Designing an antibody Fv against TDRD12

The antibody covers a patch of β-strands and adjoining loops on the putative ATP-dependent RNA helicase TDRD12 of Bombyx mori. Lysine and arginine give this surface positive charge, and small, polar and hydrophobic residues lie among them.

Target sequence: LSKPKICWSQNKNTVKLKILIAGIEDYKLKIEDRAVAFSANHCDVEYGFKLELYGVVDVNKSRHSNKGQYVLVTMTKLMCRNWLALT

Starting design: VH: QVQLVQSGAEVKKPGASVKVSCKAFGYTFTDYYMHWVRQAPGQGLEWVGWINPDSGGTNYAQKFQGRVTMTRDTSISTAYMELSRLRSDDTAVYYCARYDEYFDWGAFDIWGQGTMVTVSS VL: DIQMTQSPSSVSASVGDRVTIACRASQDISSYLNWYQQRPGKAPQLLIYAASSLQSGVPSRFSGSGSGTDFTLTINSLQPEDFATYYCQQYDSFPLTFGGGTKLEIK

Here is the predicted structure of the unmutated complex.
Amino acid sequence: LSKPKICWSQNKNTVKLKILIAGIEDYKLKIEDRAVAFSANHCDVEYGFKLELYGVVDVNKSRHSNKGQYVLVTMTKLMCRNWLALT
Amino acid sequence: QVQLVQSGAEVKKPGASVKVSCKAFGYTFTDYYMHWVRQAPGQGLEWVGWINPDSGGTNYAQKFQGRVTMTRDTSISTAYMELSRLRSDDTAVYYCARYDEYFDWGAFDIWGQGTMVTVSS
Amino acid sequence: DIQMTQSPSSVSASVGDRVTIACRASQDISSYLNWYQQRPGKAPQLLIYAASSLQSGVPSRFSGSGSGTDFTLTINSLQPEDFATYYCQQYDSFPLTFGGGTKLEIK
């Protein structure tokens, strides 16, 4: 099971996670209060990970989309403050 | 000076193939995805696909899947788009465009001058 | 696919006028919207990215606004060089899609 490269950024309200897989057609992504899980099959490679997040997110105000060159996950923080790390 | 320079106009018959080139100047070719966008006469813009010049990886809009092939030659900083089994509704100006991005934003900041491809019997 | 609908398809205006052009997405695209200007016979040029950010070198009479599904391009005090076709383009989700264009003509 391969772990894709990721990068992230934040502001006080939001954590954005880029999952660096280009040209993906299908993926599964689950956002929980303090975790995010990803899985996909792409070019005969199985990708997956689960991250335990530093802080708590509002699942109902979080989203994700396939931007073509990567998958973007946008998570709304429950508490409007900067995190010290992603996890 | 950043620019993209495309090959000249082509006239083709239905069923033929066309290969358009796009040479990059003034920036590191492998640092930016190259996209192709077409525009039929008097019509709007239609996204065709992209190539990652570093890896050679590609992704195509569904309507072109199976008919389009995007390649590149990094030694001369040139991207190519080949469209096969041409039909009259493939008549369009074909643009290459550099996709510039910063984290989660992105845009076509540099466009080639366009290559007119005319498909007529 | 995300459909982008522009209105109006064309507009006639005079130099000095204020013009607004609308773009609607078929689903929420946050602020992942760009605007391009295409003068006759020329390639498109980037005007605005991220819904409201002006590209370097673009005059301040251009502005963009909107989020979610409804977006607007505004040109204040129209100049002769602004007569062109304008396209919105979403980059929230693959595949990338453009609006149908709005042609701005001199009255």

All structures and changes in binding described here are computed, and none has been checked by experiment. Residues are numbered sequentially along each chain, not by an antibody scheme. Each mutant is built from the best design so far and compared with it.

1. What do heavy-chain F103W and W105Y, both in CDR-H3, do to binding? Result: Predicted binding is essentially unchanged, and the starting design stays. Like the phenylalanine before it, heavy-chain Trp103 lies against target Cys7, Trp8, Ser9, Lys16 and Lys18. The larger ring also reaches target Leu72, but a backbone hydrogen bond to target Lys18 is lost, so gains and losses may cancel. Heavy-chain position 105 makes no lasting contact with either side chain.

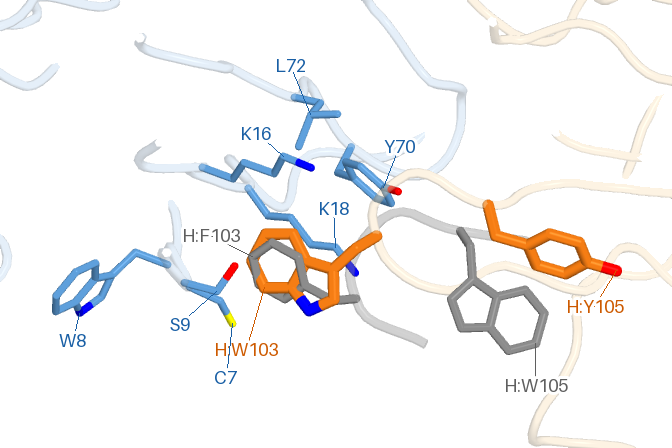
Heavy-chain F103W and W105Y are shown with target residues including Trp8, Lys16, Lys18 and Leu72, with old side chains gray, new ones orange and the target blue. Dashes in these pictures mark polar contacts in a single prediction; only those that persist from model to model count as bonds in the text.

2. What if heavy-chain F103W comes with heavy-chain Y102D and light-chain L96Y? Result: This mutant ranks about level with the start and is set aside. In CDR-L3, light-chain Tyr96 hydrogen-bonds to the backbone of target Lys67, where leucine had no steady contact. Heavy-chain Trp103 spreads onto target Leu17 and Leu72, while heavy-chain Asp102 only grazes the surface. Heavy-chain Asp104 loses its packing against target Lys16 and Leu72, which may offset the additions.

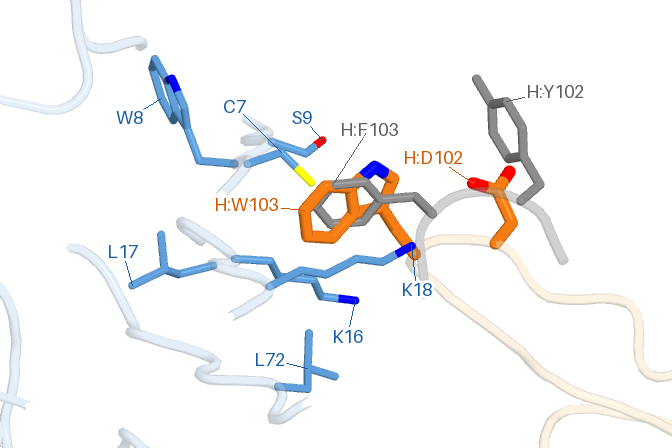
Heavy-chain F103W and Y102D appear with target Cys7 to Ser9, Lys16 to Lys18, and Leu72.

3. Does shortening a CDR-H3 side chain with heavy-chain E101S matter? Result: Predicted affinity holds steady, and the mutation is not kept. The glutamate brushes target Gln69 and Tyr70, whereas serine has no stable contact. That light touch apparently contributes little in this design.

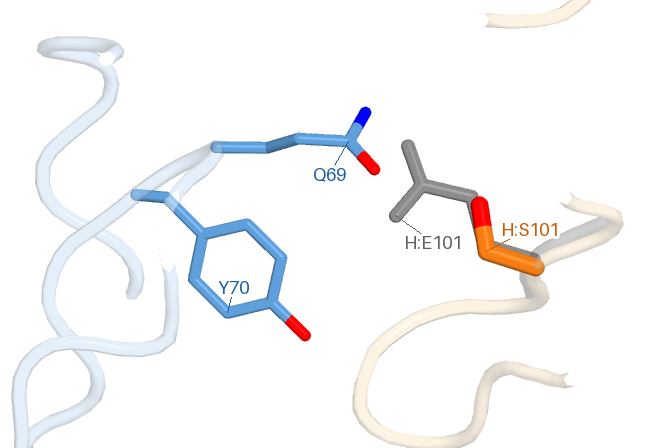
Heavy-chain E101S is shown with target Gln69 and Tyr70.

4. How does the CDR-H3 pair of heavy-chain Y99W and F103W fare? Result: Predicted binding is improved, and this becomes the best design so far. Heavy-chain Trp103 keeps the phenylalanine's packing partners and its backbone hydrogen bonds to target Lys18 and Tyr70. Heavy-chain Trp99 touches target Gln69 less than tyrosine did, and heavy-chain His35 loses its hydrogen bond to that residue. These contacts do not explain the gain, and neither mutation is tested alone.

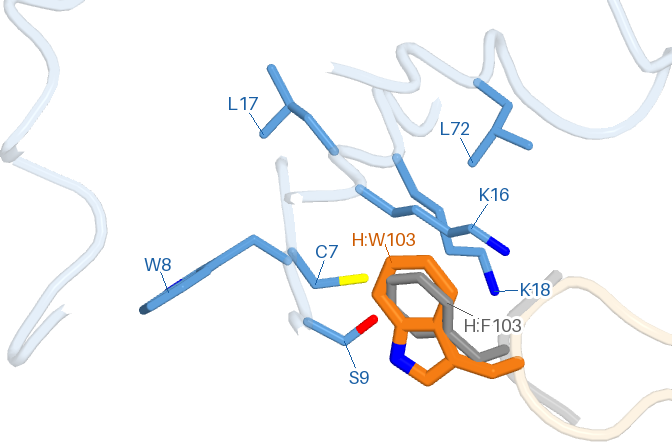
Heavy-chain F103W is shown among target Cys7 to Ser9, Lys16 to Lys18, and Leu72.

5. What follows when heavy-chain N59K puts a positive charge in CDR-H2? Result: The ranking hardly moves, so asparagine stays. Both side chains rest against target Gly23, and lysine adds a hydrogen bond to its backbone and a salt bridge to target Glu25. Charged groups must shed water to pair, a cost that may consume the benefit here.

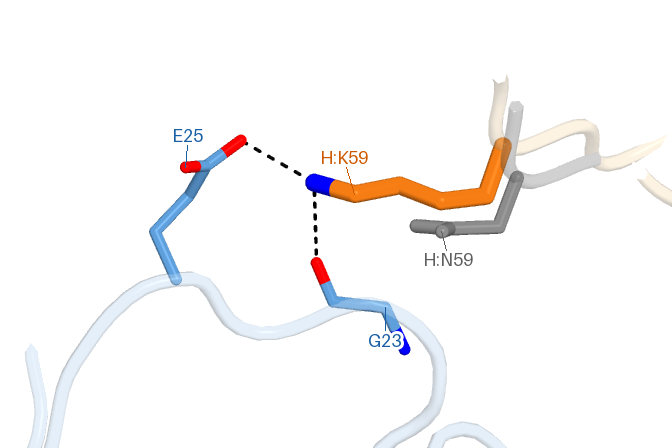
Heavy-chain N59K appears beside target Gly23 and Glu25.

6. What is the effect of heavy-chain D54N and G57Y with light-chain S93T? Result: Predicted binding is about the same, and none is carried forward. In CDR-H2, heavy-chain Tyr57 spans a gap that glycine cannot and hydrogen-bonds to target His42, with no evident payoff. Heavy-chain position 54 still has no steady partner. Light-chain Thr93, in CDR-L3, skims target Ser65 and Asn66 just as serine does.

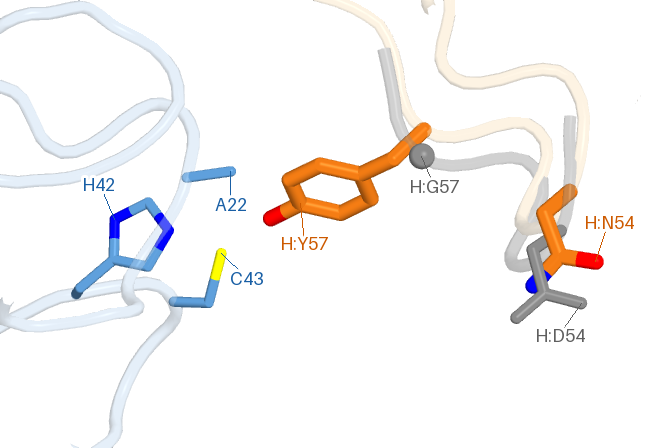
Heavy-chain G57Y and D54N are drawn with target Ala22, His42 and Cys43.

7. How do heavy-chain G57Y, N59K and W105F behave together? Result: The mutant ranks alongside the best design so far and does not replace it. Heavy-chain Tyr57 covers target Ala22 and Gly23 and bonds to target His42, while heavy-chain Lys59 again pairs with target Glu25. Heavy-chain Phe105 gives up the tryptophan's faint contact with target Lys16. A richer set of contacts need not raise predicted affinity.

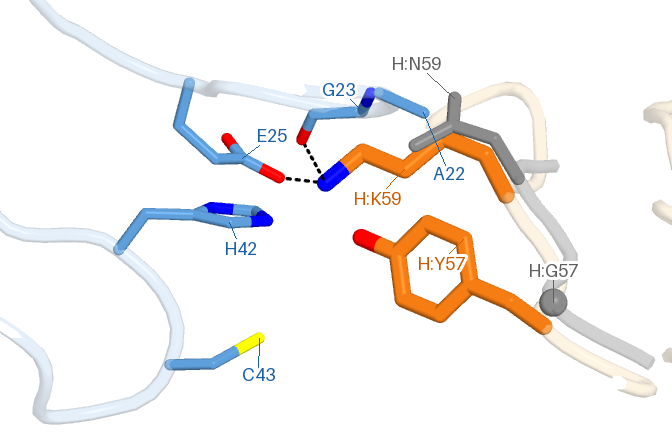
Heavy-chain N59K and G57Y are shown with target Ala22, Gly23, Glu25, His42 and Cys43.

8. What happens with heavy-chain Y33W, G57Y and N59K plus light-chain S93W? Result: Predicted affinity rises, and all four mutations are carried forward. In CDR-H1, heavy-chain Trp33 keeps the tyrosine's contact with target Gln69 and extends to target Ala22. Light-chain Trp93 lies against target Ser65 and Asn66, which serine scarcely reached. Heavy-chain Tyr57 and Lys59 hydrogen-bond to the backbone of target Ala22 and Gly23, respectively, and the salt bridge to target Glu25 forms again. Since those two mutations brought no gain earlier, the broad tryptophan rings are a plausible cause, although no mutant isolates them.

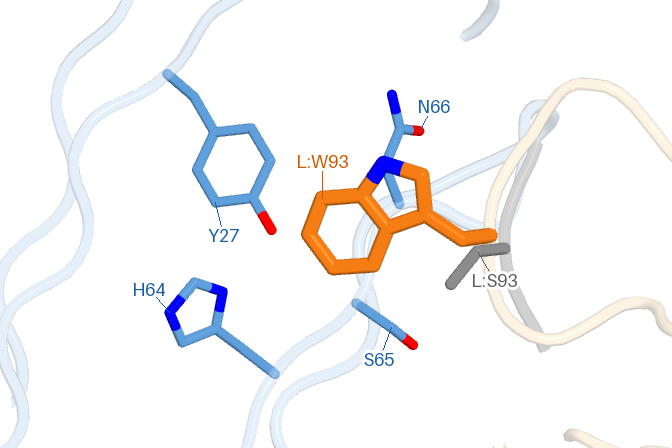
Light-chain S93W appears with target Tyr27, His64, Ser65 and Asn66.

9. What does exchanging charge for hydrocarbon through heavy-chain D104L do in CDR-H3? Result: Predicted binding is sharply reduced, and aspartate is retained. Heavy-chain Asp104 sits against target Lys16 and Leu72 and forms a salt bridge with the lysine. Leucine is similar in shape but cannot balance that charge, which probably accounts for the drop. The mutant cannot be placed reliably on the target, so its own contacts are unknown.

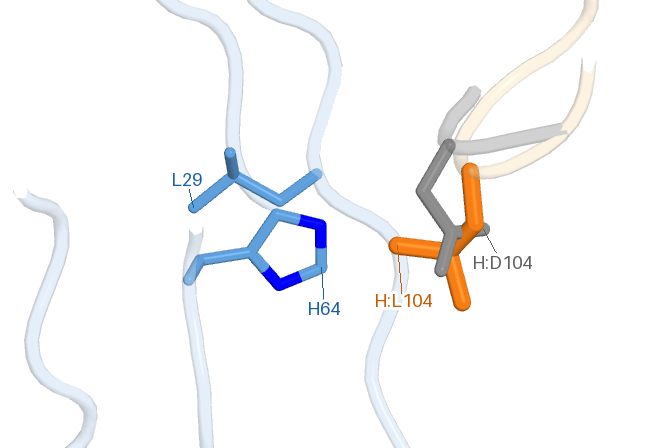
Heavy-chain D104L is shown with the old binder laid onto the new pose, alongside target Leu29 and His64.

10. Where does heavy-chain W105F with light-chain L96Y rank? Result: It ranks slightly higher and becomes the best design so far. Light-chain Tyr96 offers a hydroxyl that leucine lacks and hydrogen-bonds to the backbone of target Lys67, against which light-chain Tyr91 now also settles. Heavy-chain Phe105 has no persistent contact. The new bond may help, but each mutation appeared earlier in a neutral combination, so the small gain may depend on the surrounding residues.

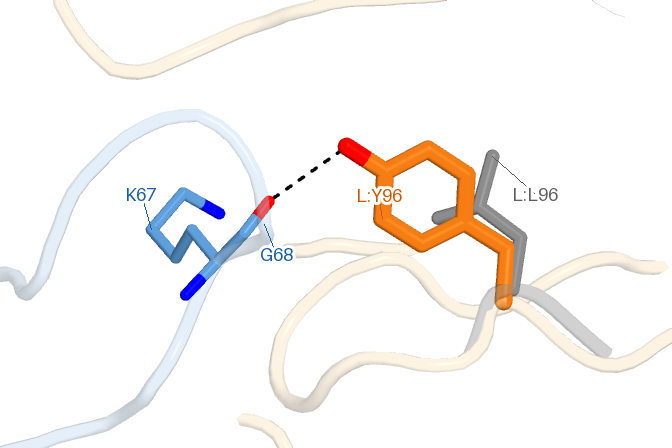
Light-chain L96Y is drawn beside target Lys67 and Gly68.

11. Do heavy-chain D31G in CDR-H1 and light-chain A51S in CDR-L2 alter binding? Result: Predicted binding is effectively unchanged, and neither is kept. Neither position engages the target steadily before or after, which likely explains the tolerance.

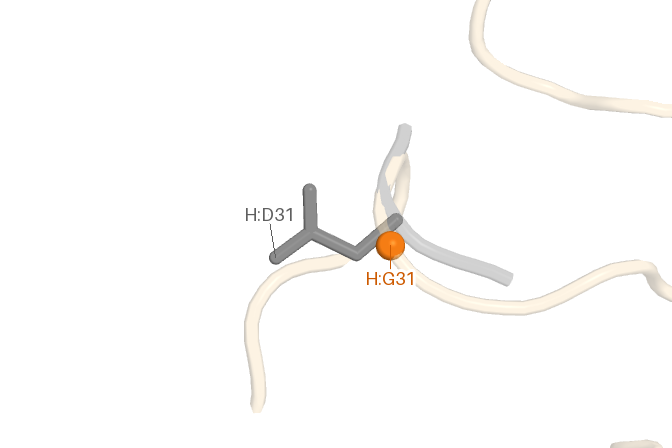
Heavy-chain D31G is shown with no target residue close enough to draw.

12. What comes of combining heavy-chain W33N and light-chain D92Q? Result: The pair is predicted to destabilize the complex greatly and is discarded. The first mutation removes the ring lying on target Ala22 and Gln69. The second neutralizes a CDR-L3 aspartate that forms a salt bridge with target Arg63 and hydrogen bonds with target Ser65. Either loss, or both, could be responsible, and the modelled placement is too uncertain to reveal new contacts.

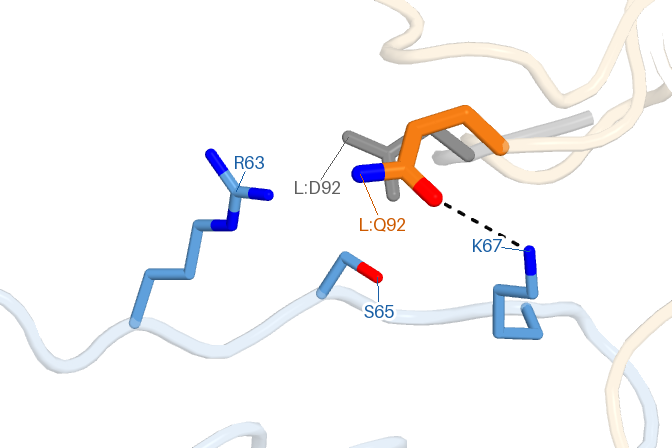
Light-chain D92Q appears with target Arg63, Ser65 and Lys67.

13. How does the complex respond to heavy-chain S55E in CDR-H2 and I110V in CDR-H3? Result: Predicted affinity stays about where it was, and both are dropped. Old and new side chains alike lack stable target contacts, so the added negative charge seems to find no partner.

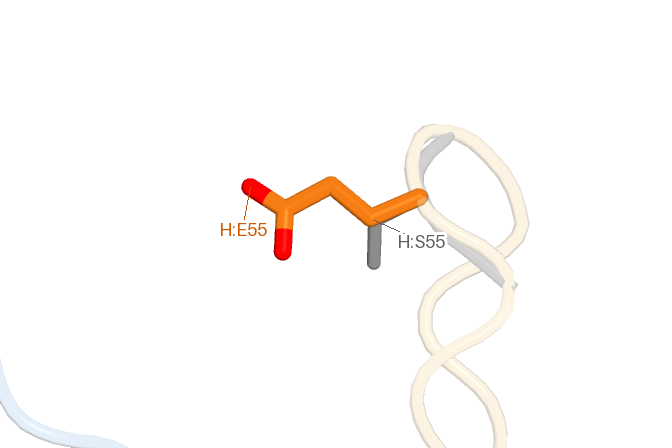
Heavy-chain S55E is shown without target residues, as none lies near enough.

14. What does removing a CDR-H3 charge with heavy-chain D100S change? Result: The rank is much the same, and the mutation is not adopted. Neither side chain holds onto the target, and some light-chain contacts shift with little net effect. Compared with heavy-chain Asp104, this suggests that an aspartate's value depends on having a partner.

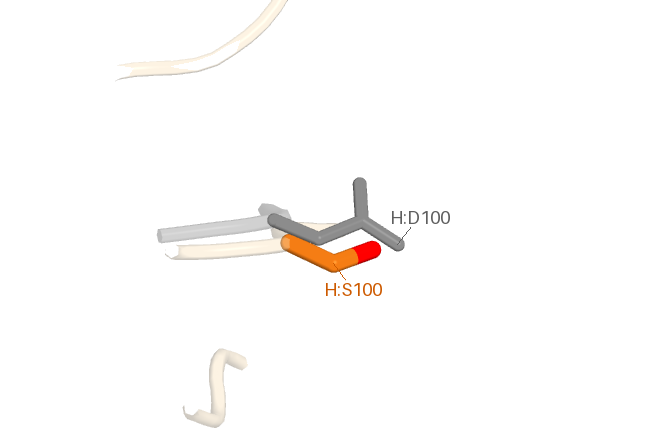
Heavy-chain D100S is shown with no target residue within drawing range.

The best design overall is mutant 10, which ranks far higher than the start. It carries heavy-chain Y33W, G57Y, N59K, Y99W, F103W and W105F, with light-chain S93W and L96Y, and its interface is predicted with confidence.

Final design: VH: QVQLVQSGAEVKKPGASVKVSCKAFGYTFTDYWMHWVRQAPGQGLEWVGWINPDSGYTKYAQKFQGRVTMTRDTSISTAYMELSRLRSDDTAVYYCARWDEYWDFGAFDIWGQGTMVTVSS VL: DIQMTQSPSSVSASVGDRVTIACRASQDISSYLNWYQQRPGKAPQLLIYAASSLQSGVPSRFSGSGSGTDFTLTINSLQPEDFATYYCQQYDWFPYTFGGGTKLEIK

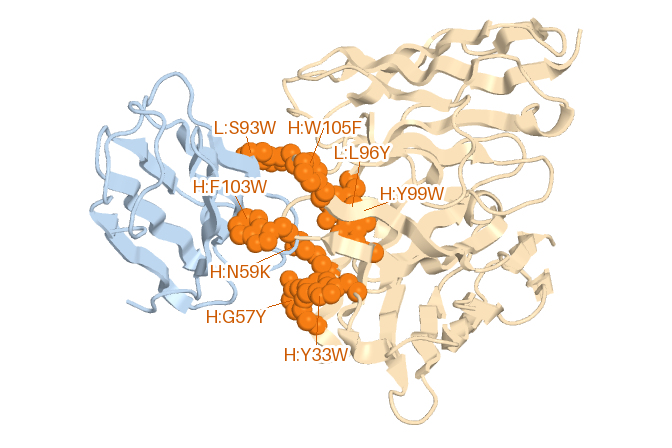
The whole final complex is shown with the target pale blue, the binder pale orange and side chains that differ from the start as orange spheres.

For this target, the predictions favor broad aromatic rings supported by well-placed acids. Heavy-chain position 103 suits tryptophan or phenylalanine over the target strands bearing Cys7 to Ser9, Lys16 and Lys18. Tryptophans at heavy-chain 33 and light-chain 93, favored as part of a group, cover target Ala22 and Gln69, and target Ser65 and Asn66, respectively. Heavy-chain Asp104 and light-chain Asp92 balance target Lys16 and Arg63. Heavy-chain Tyr57 and Lys59 and light-chain Tyr96 reach the target backbone with hydrogen bonds, though they accompany predicted gains only in certain combinations.

The predictions argue against making heavy-chain Asp104 hydrophobic, and against removing the heavy-chain Trp33 ring and the light-chain Asp92 charge together. They show little benefit from the changes tried at positions without a steady target partner, such as heavy-chain 31, 54, 55, 100 and 110 or light-chain 51.